Editing an antibody Fv against Aeropyrum Cas2

The target is the CRISPR-associated endoribonuclease Cas2 from Aeropyrum: MALRVVVVYDISDDGVRLRVARTLESWGLYRIQRSAFVGRMQRARMRDLARLLEGMIDPGTDTVHIIPLPSHEWERTLVLGTPWGERRVASAALLQG

The starting Fv is: VH: EVQLVESGGGLVQPGGSLRLSCSASGFPFSKYNMHWVRQVPGKGLVWISFTNADGDEKAYADSVRGRFIISRDNAKNTLYLEMNNLRGEDTAVYYCARFARGFSDWGQGTLVTVSS VL: DIQLTQSPDSLAVSLGERATINCKSSQSLYESSADINYLNWYQQRPGQPPRLLIHWADTRASGVPDRFSGSGFGTDFTLTITSLQAEDVAIYYCQQSYTLPYTFGQGTKLEIK

Predicted complex (target, then binder):
């Protein structure tokens, strides 16, 4: 069963932060805020992602939350303001910030 | 300033037991996976054991599995290695190491000598 | 288990010259999801614990001089020391953190010629 997985992070090292963002993109997630990504993912894959990110971050200075949601709850997300990085996505039903 | 200080090494007879300690300071110990690595004098480095931050996941090299027990006490910022049924080939300097994208911090090591 | 083989076993290099140490892995250390090669390099001076020089094949650890550099991909890795100094006399180890059990190369002894 596929979930929507929201990943939010606070990573102090610029190089590590960039690699984490690129890793999330390569796993099919897309950015919704400066340090937040979302995408579809099986629960087993979510656990694999957690192990991968754990090996990349410094647990004394960095934090990552990997938040599983049922897809129907994600689809009810309220988005206020202009979505991150979009050239003009004028849809209130997509994302929140 | 990350500091790791091993203690508890010494001379022991084959079949004997020792308990090594590693006192940690200068970092939030309870958030890090911790490892033991040993080195026979004049020889290379050999990974021995690991425990995760919570202490509930452990792994061992085949050469020590069933004889060595890694543990940690996060309230005391201390890592332990209980060594049982010691053999001559266990003679080595034992290092405590913190892993963060590599073995970023090492103690000075404590010498264990197993001699008949 | 992943085997790491270093070459040469020892080398002697004149002060100010370049030293090159190779590490070959029995299997790939590359994780494409993160674009990371899980190969680290350590320096061990006589009577001291190891010191991390390079992680992820090419990233210098904090406090490591610029004359140390790492490169490589997959199964083949290189540590390069330029402008060799007297304090660089040590044994150098590669180490993989791709999968447990973590393993080390046999070491390369660097001496001044």
């Amino acid at each position: 069963m596929a979930l929507r997985v929201v990943v939010v992070y606070d990573i102090s090292d610029d190089g590590v932060r960039l690699r984490v963002a690129r890793t999330l993109e390569s796993w099919g997630l897309y950015r919704i805020q400066r340090s937040a990504f979302v995408g579809r993912m099986q629960r087993a894959r979510m656990r694999d992602l957690a192990r991968l990110l754990e090996g990349m971050i410094d647990p004394g200075t960095d934090t990552v939350h990997i938040i599983p949601l049922p897809s129907h709850e994600w689809e009810r997300t309220l988005v206020l303001g202009t979505p991150w990085g979009e050239r003009r996505v004028a849809s209130a039903a997509l994302l929140q910030g | 300033e990350v500091q790791l200080v091993e203690s508890g090494g010494g001379l022991v007879q084959p079949g004997g037991s020792l308990r090594l300690s590693c006192s940690a300071s200068g970092f939030p110990f309870s958030k890090y996976n911790m490892h033991w690595v040993r080195q026979v004098p004049g020889k290379g480095l050999v990974w021995i054991s690991f425990t995760n931050a919570d202490g509930d996941e452990k792994a061992y090299a085949d050469s020590v599995r069933g004889r060595f027990i890694i543990s940690r006490d996060n309230a005391k910022n201390t890592l332990y290695l209980e060594m049982n049924n010691l053999r001559g080939e266990d003679t080595a300097v034992y290092y405590c190491a913190r892993f963060a994208r590599g073995f970023s911090d090492w103690g000075q090591g404590t010498l264990v000598t197993v001699s008949s | 288990d992943i085997q790491l083989t270093q070459s040469p076993d020892s080398l002697a290099v004149s002060l100010g010259e370049r030293a090159t140490i190779n590490c070959k892995s029995s299997q790939s250390l590359y994780e494409s999801s993160a674009d990371i090669n899980y190969l680290n390099w350590y320096q061990q001076r006589p009577g001291q614990p190891p010191r991390l020089l390079i992680h992820w094949a090419d990233t210098r650890a904090s406090g490591v001089p610029d004359r140390f550099s790492g490169s490589g991909f997959g199964t083949d890795f290189t540590l390069t020391i330029t402008s060799l100094q007297a304090e660089d006399v040590a044994i150098y180890y590669c180490q993989q953190s791709y999968t447990l059990p973590y393993t080390f190369g046999q070491g390369t002894k660097l001496e001044i010629k």

Antibody residues are marked HC (heavy chain) or LC (light chain), and unmarked residues belong to Cas2. Numbering is sequential along each chain. All structures and binding outcomes here are computed predictions, not measured results.

The site spans a helical surface and an adjoining loop. Initially, HC K31 rests on P59 in that loop, while HC Y32 hydrogen-bonds to D58 and the G60 backbone. HC R101, LC A34, LC I36 and LC W56 gather around the hydrophobic M56, and CDR-L1 hydrogen-bonds to R19, T23, S26 and W27. Each mutant is built on the running best and compared with it.

Mutant LC I36L + LC W56R ranks lower than the start. Both original side chains touch M56, and the tryptophan also covers V16 and R19. The mutant cannot be placed reliably, perhaps because the new arginine brings positive charge close to R19.

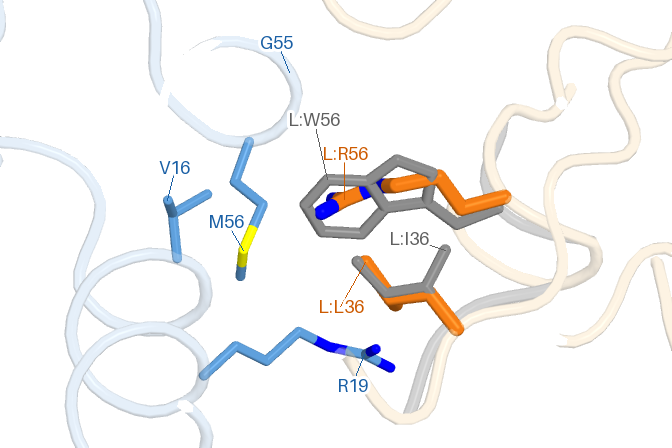
LC I36L + LC W56R overlaid near V16, R19, G55 and M56, with old side chains gray, new ones orange and target residues blue. Dashes in these pictures mark polar contacts in a single prediction; the description keeps to bonds found in a majority of the models.

With HC G102S + LC I36L, predicted binding is improved. The leucine lies against R19, whereas isoleucine lay against M56. HC R101 gains contact with I57, LC Y38 and LC W56 engage G55, and LC S33 loses its packing on W27. Neither residue at HC 102 touches Cas2 steadily, so any effect there is presumably indirect. Both edits are carried forward.

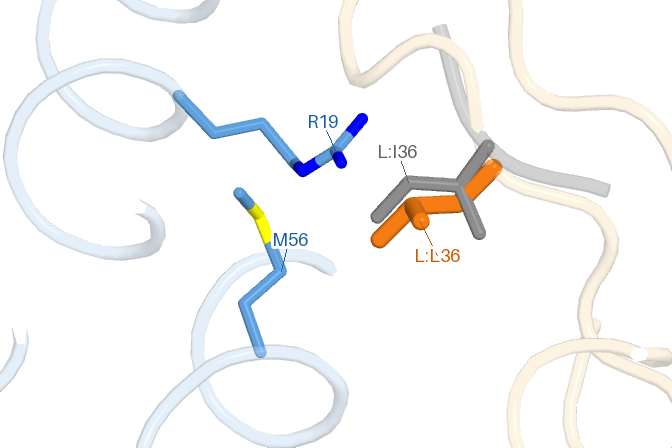
LC I36L beside R19 and M56.

HC A100K + LC W56I comes out ahead in the prediction. The alanine only grazed I57 and P59, but the long, positive lysine forms a salt bridge with D58. This may outweigh losing the tryptophan's M56 contact and its hydrogen bond to the G55 backbone. This mutant becomes the running best.

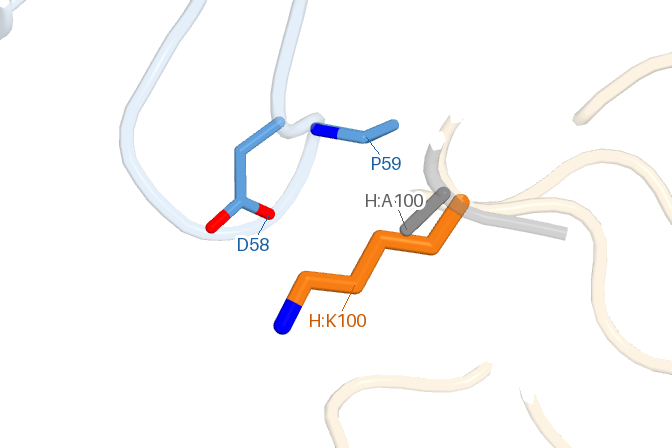
HC A100K beside D58 and P59.

LC L36G + LC Y38F ranks far worse, and no dependable complex emerges. Glycine removes the side chain lying on R19, while phenylalanine lacks the hydroxyl for bonding to the L52 backbone. Either loss could be responsible.

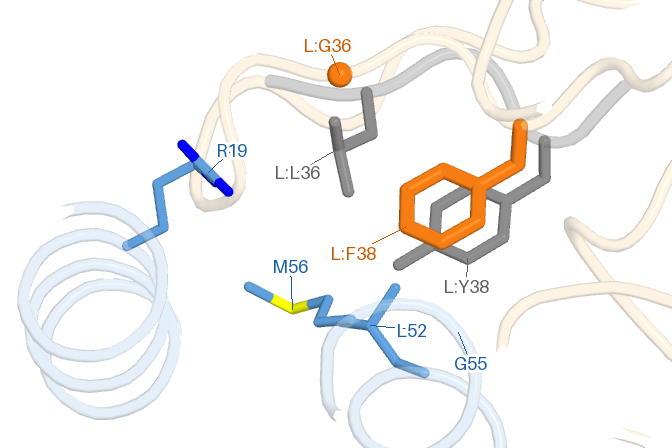
LC L36G + LC Y38F with R19, L52, G55 and M56.

HC F50I + LC L100M is strongly disfavored by the calculation. Both original residues press against R51, and the mutant's placement is uncertain. Since the replacements are also hydrophobic, shape may matter around this arginine.

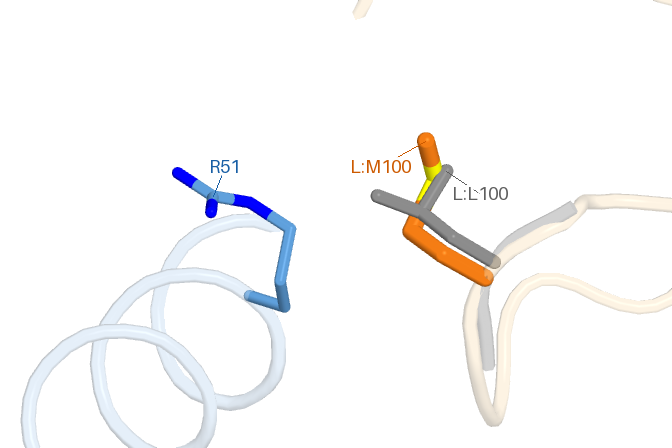
LC L100M overlaid near R51.

For HC N33K + HC F50Y, predicted binding is greatly reduced. HC N33 had hydrogen-bonded to E54, near the HC F50 contact with R51. Lysine might seem a natural partner for glutamate, yet no convincing arrangement appears. Its length, or the tyrosine's hydroxyl, may be hard to accommodate.

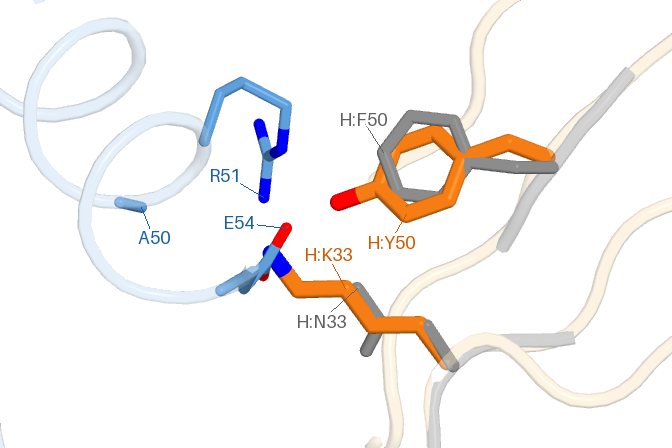
HC N33K + HC F50Y overlaid near A50, R51 and E54.

HC R101P + LC S33D falls far behind in the prediction. Proline still touches G55, M56 and I57 but cannot donate the arginine's hydrogen bond to the M56 backbone. Aspartate touches W27 and L52 without the serine's hydrogen bond to W27. Elsewhere, HC F50 and HC E57 release R51, and HC F99 leaves E54, suggesting a wider disturbance.

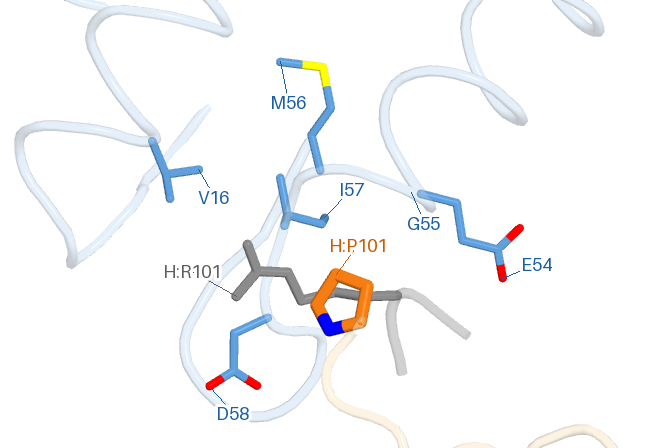
HC R101P with V16 and E54 through D58.

LC S33Y + LC D35Y ranks much lower. The original small residues bond through their backbones to T23 and R19, respectively. Two aromatic rings may crowd this close approach, although the mutant's geometry is unresolved.

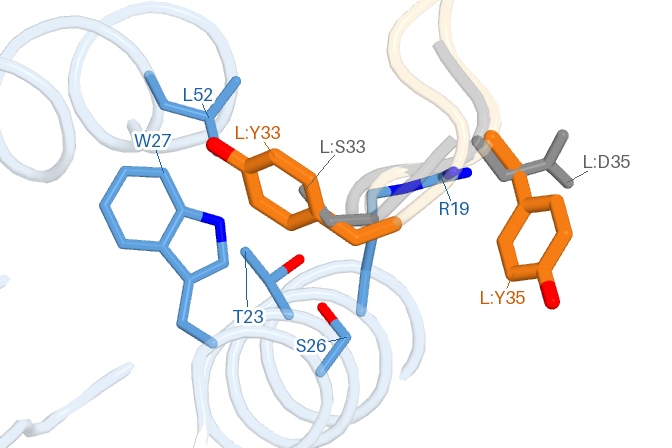
LC S33Y + LC D35Y overlaid near R19, T23 and W27.

Given HC K31F + HC R101W, the calculation strongly disfavors the mutant and finds no trustworthy fit. HC K31 had touched P59, and HC R101 had followed G55 through I57. A rigid indole may be unable to copy the flexible arginine's path and its bond to the M56 backbone.

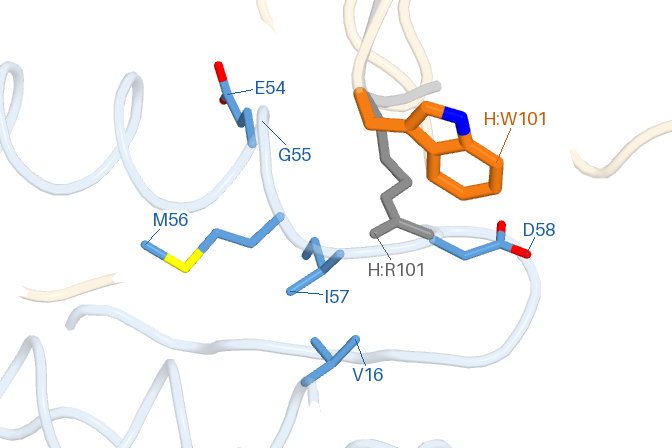
HC R101W overlaid near V16 and E54 through D58.

HC K100R + LC S33D sharply reduces predicted binding, leaving the complex ill-defined. Arginine retains the charge that paired with D58 but changes its geometry, and aspartate replaces the serine bonded to W27. LC S33D has now appeared in two poorly ranked mutants, though never alone.

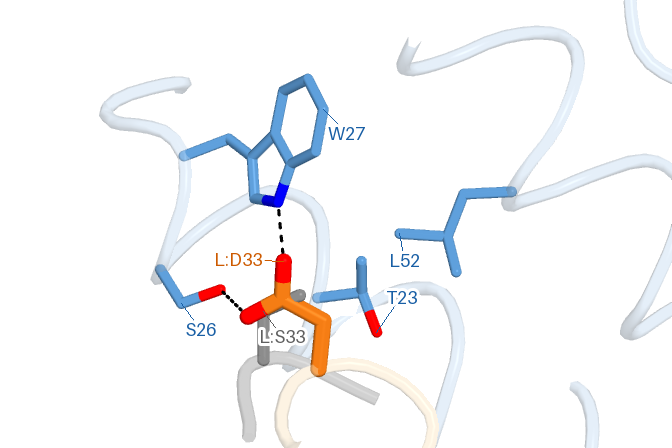
LC S33D with T23, S26, W27 and L52.

HC N33R + LC A34E comes out far behind in the prediction, with no reliable structure. The asparagine had bonded to E54, and the alanine's backbone to R19. Both replacements offer complementary charge but are considerably larger, so space may be the limitation.

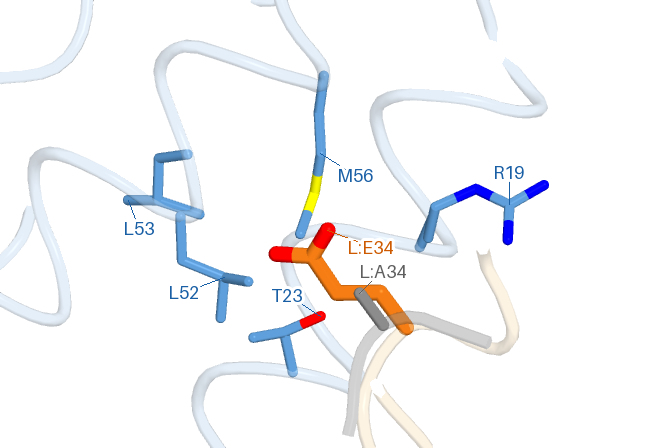
LC A34E overlaid near R19, T23 and M56.

Mutant LC S33K + LC Y102N ranks far lower. A long cation replaces the serine next to T23 and W27, and a ring that only brushed R51 is removed. Crowding at LC 33 is plausible, but the new contacts cannot be assigned.

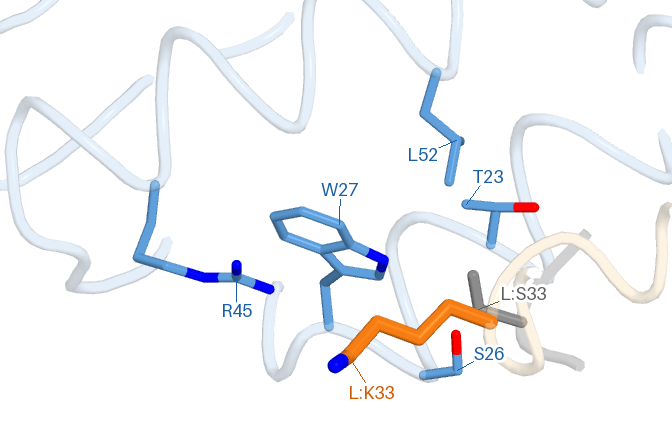
LC S33K with T23, S26, W27, R45 and L52.

HC K31V + LC S33G is favored by the calculation. Valine keeps the contact with P59. Glycine gives up the serine's hydrogen bonds and only skims the helix, and LC D35 loses its bond to R19. In exchange, LC E31 bonds to W27, the LC A34 backbone bonds to T23, and LC Y98 meets L52. Glycine may let CDR-L1 settle differently. Both edits join the running best.

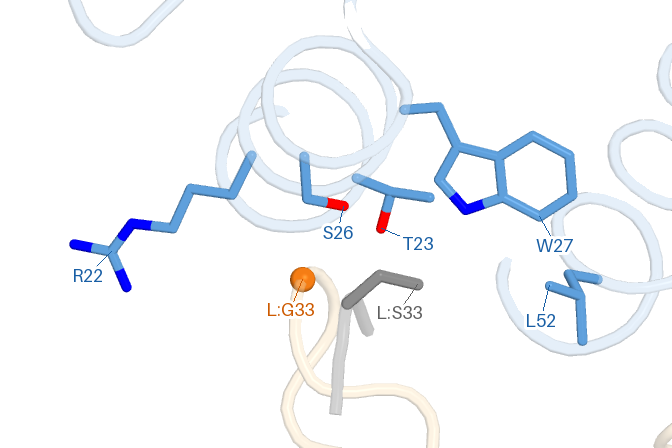
LC S33G with R22, T23, S26, W27 and L52.

With HC E57D + LC L100Y, predicted binding is reduced. The shorter acid pairs with R47 instead of R51, and tyrosine makes only glancing contact where leucine rested on R51. Both changes suggest a looser hold on that arginine.

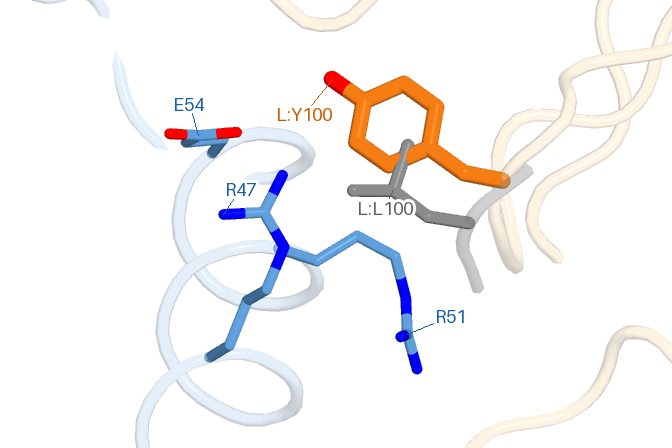
LC L100Y beside R47, R51 and E54.

HC E57D + LC I56W ranks much worse. Here aspartate keeps the R51 salt bridge, the restored tryptophan regains G55 and M56, and LC D35 bonds to R19 again. However, HC F50 loses R51 and HC F99 loses E54, which may cost more than the light chain recovers.

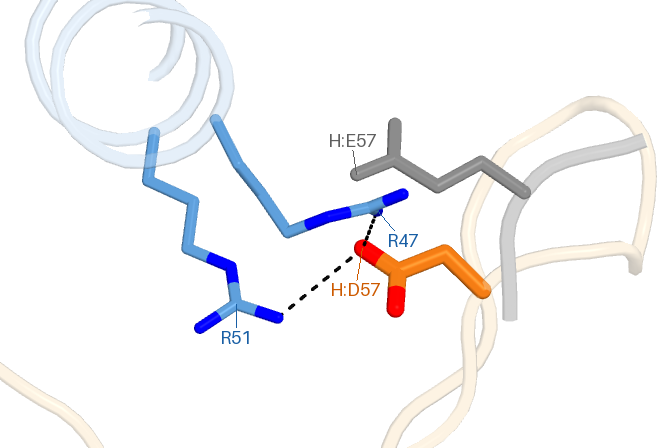
HC E57D beside R47 and R51.

HC F99I + HC R101P is heavily disfavored in the calculation. The Fv adopts a different pose, with isoleucine making no steady contact and proline touching R76. The original pair covered E54 through D58 and probably helps locate CDR-H3.

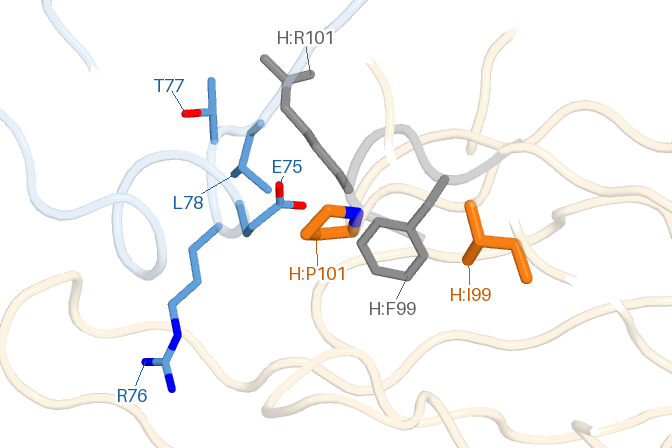
HC F99I + HC R101P near E75 through L78, with the earlier Fv laid onto the mutant's pose.

After HC R101L + LC L100S, predicted binding is greatly reduced, and no clear docking is found. Leucine's side chain cannot hydrogen-bond to the M56 backbone, and serine offers R51 little packing surface. Either could explain the drop.

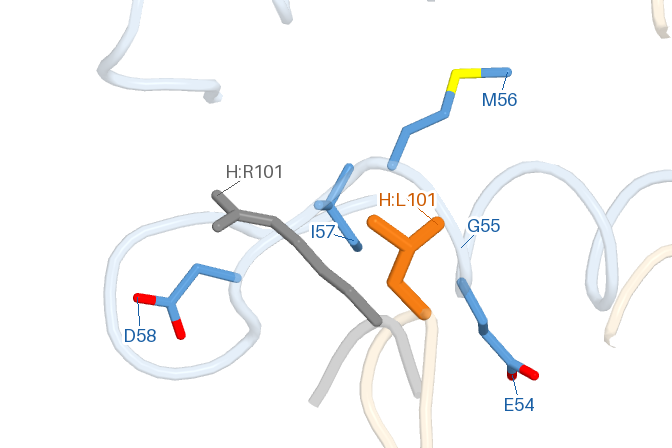
HC R101L overlaid near E54 through D58.

HC E57D + LC E31I comes out behind in the prediction. The R51 salt bridge survives, but isoleucine trades the glutamate's hydrogen bond to W27 for contact with L52. LC A34 also loses T23, and LC Y98 loses L52, suggesting that a polar residue at LC 31 supports this arrangement.

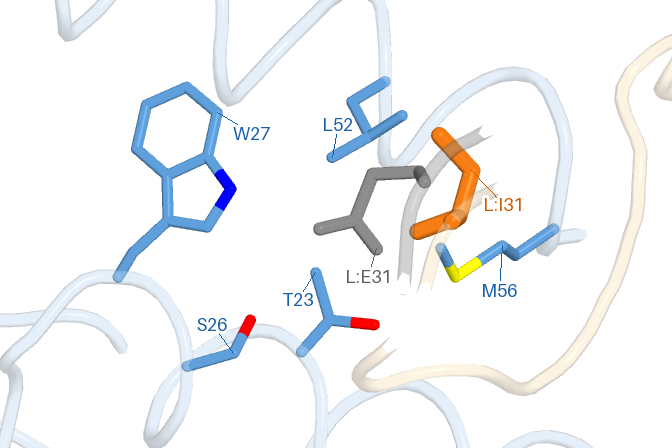
LC E31I with T23, W27 and L52.

The overall best design carries HC K31V + HC A100K + HC G102S + LC S33G + LC I36L + LC W56I. It ranks far better than the start, and its interface is predicted with moderate confidence. Its sequence is: VH: EVQLVESGGGLVQPGGSLRLSCSASGFPFSVYNMHWVRQVPGKGLVWISFTNADGDEKAYADSVRGRFIISRDNAKNTLYLEMNNLRGEDTAVYYCARFKRSFSDWGQGTLVTVSS VL: DIQLTQSPDSLAVSLGERATINCKSSQSLYESGADLNYLNWYQQRPGQPPRLLIHIADTRASGVPDRFSGSGFGTDFTLTITSLQAEDVAIYYCQQSYTLPYTFGQGTKLEIK

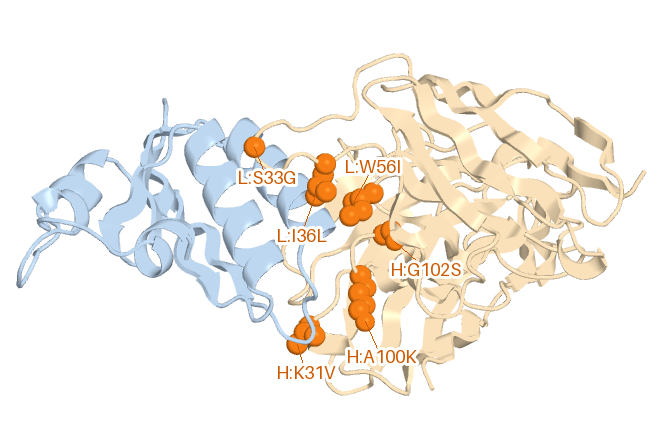
The final complex, with Cas2 pale blue, the Fv pale orange and the changed side chains as orange spheres.

On the heavy chain, the predictions favor lysine at HC 100 and tyrosine at HC 32 for D58, and arginine at HC 101 for packing and hydrogen bonding at M56. Around E54 they favor a compact polar residue at HC 33 and an aromatic ring at HC 99. For R51 they favor glutamate at HC 57, with packing from HC F50 and LC L100.

On the light chain, they favor small residues at LC 33 and LC 34, leucine at LC 36 against R19, a hydrogen-bond partner for W27 at LC 31, and tyrosines at LC 38 and LC 98 against L52. Because the edits come in pairs, these individual preferences remain inferences. The predictions argue against replacing HC R101, enlarging HC 33 or LC 33 through LC 35, or loosening the packing on R51 and E54.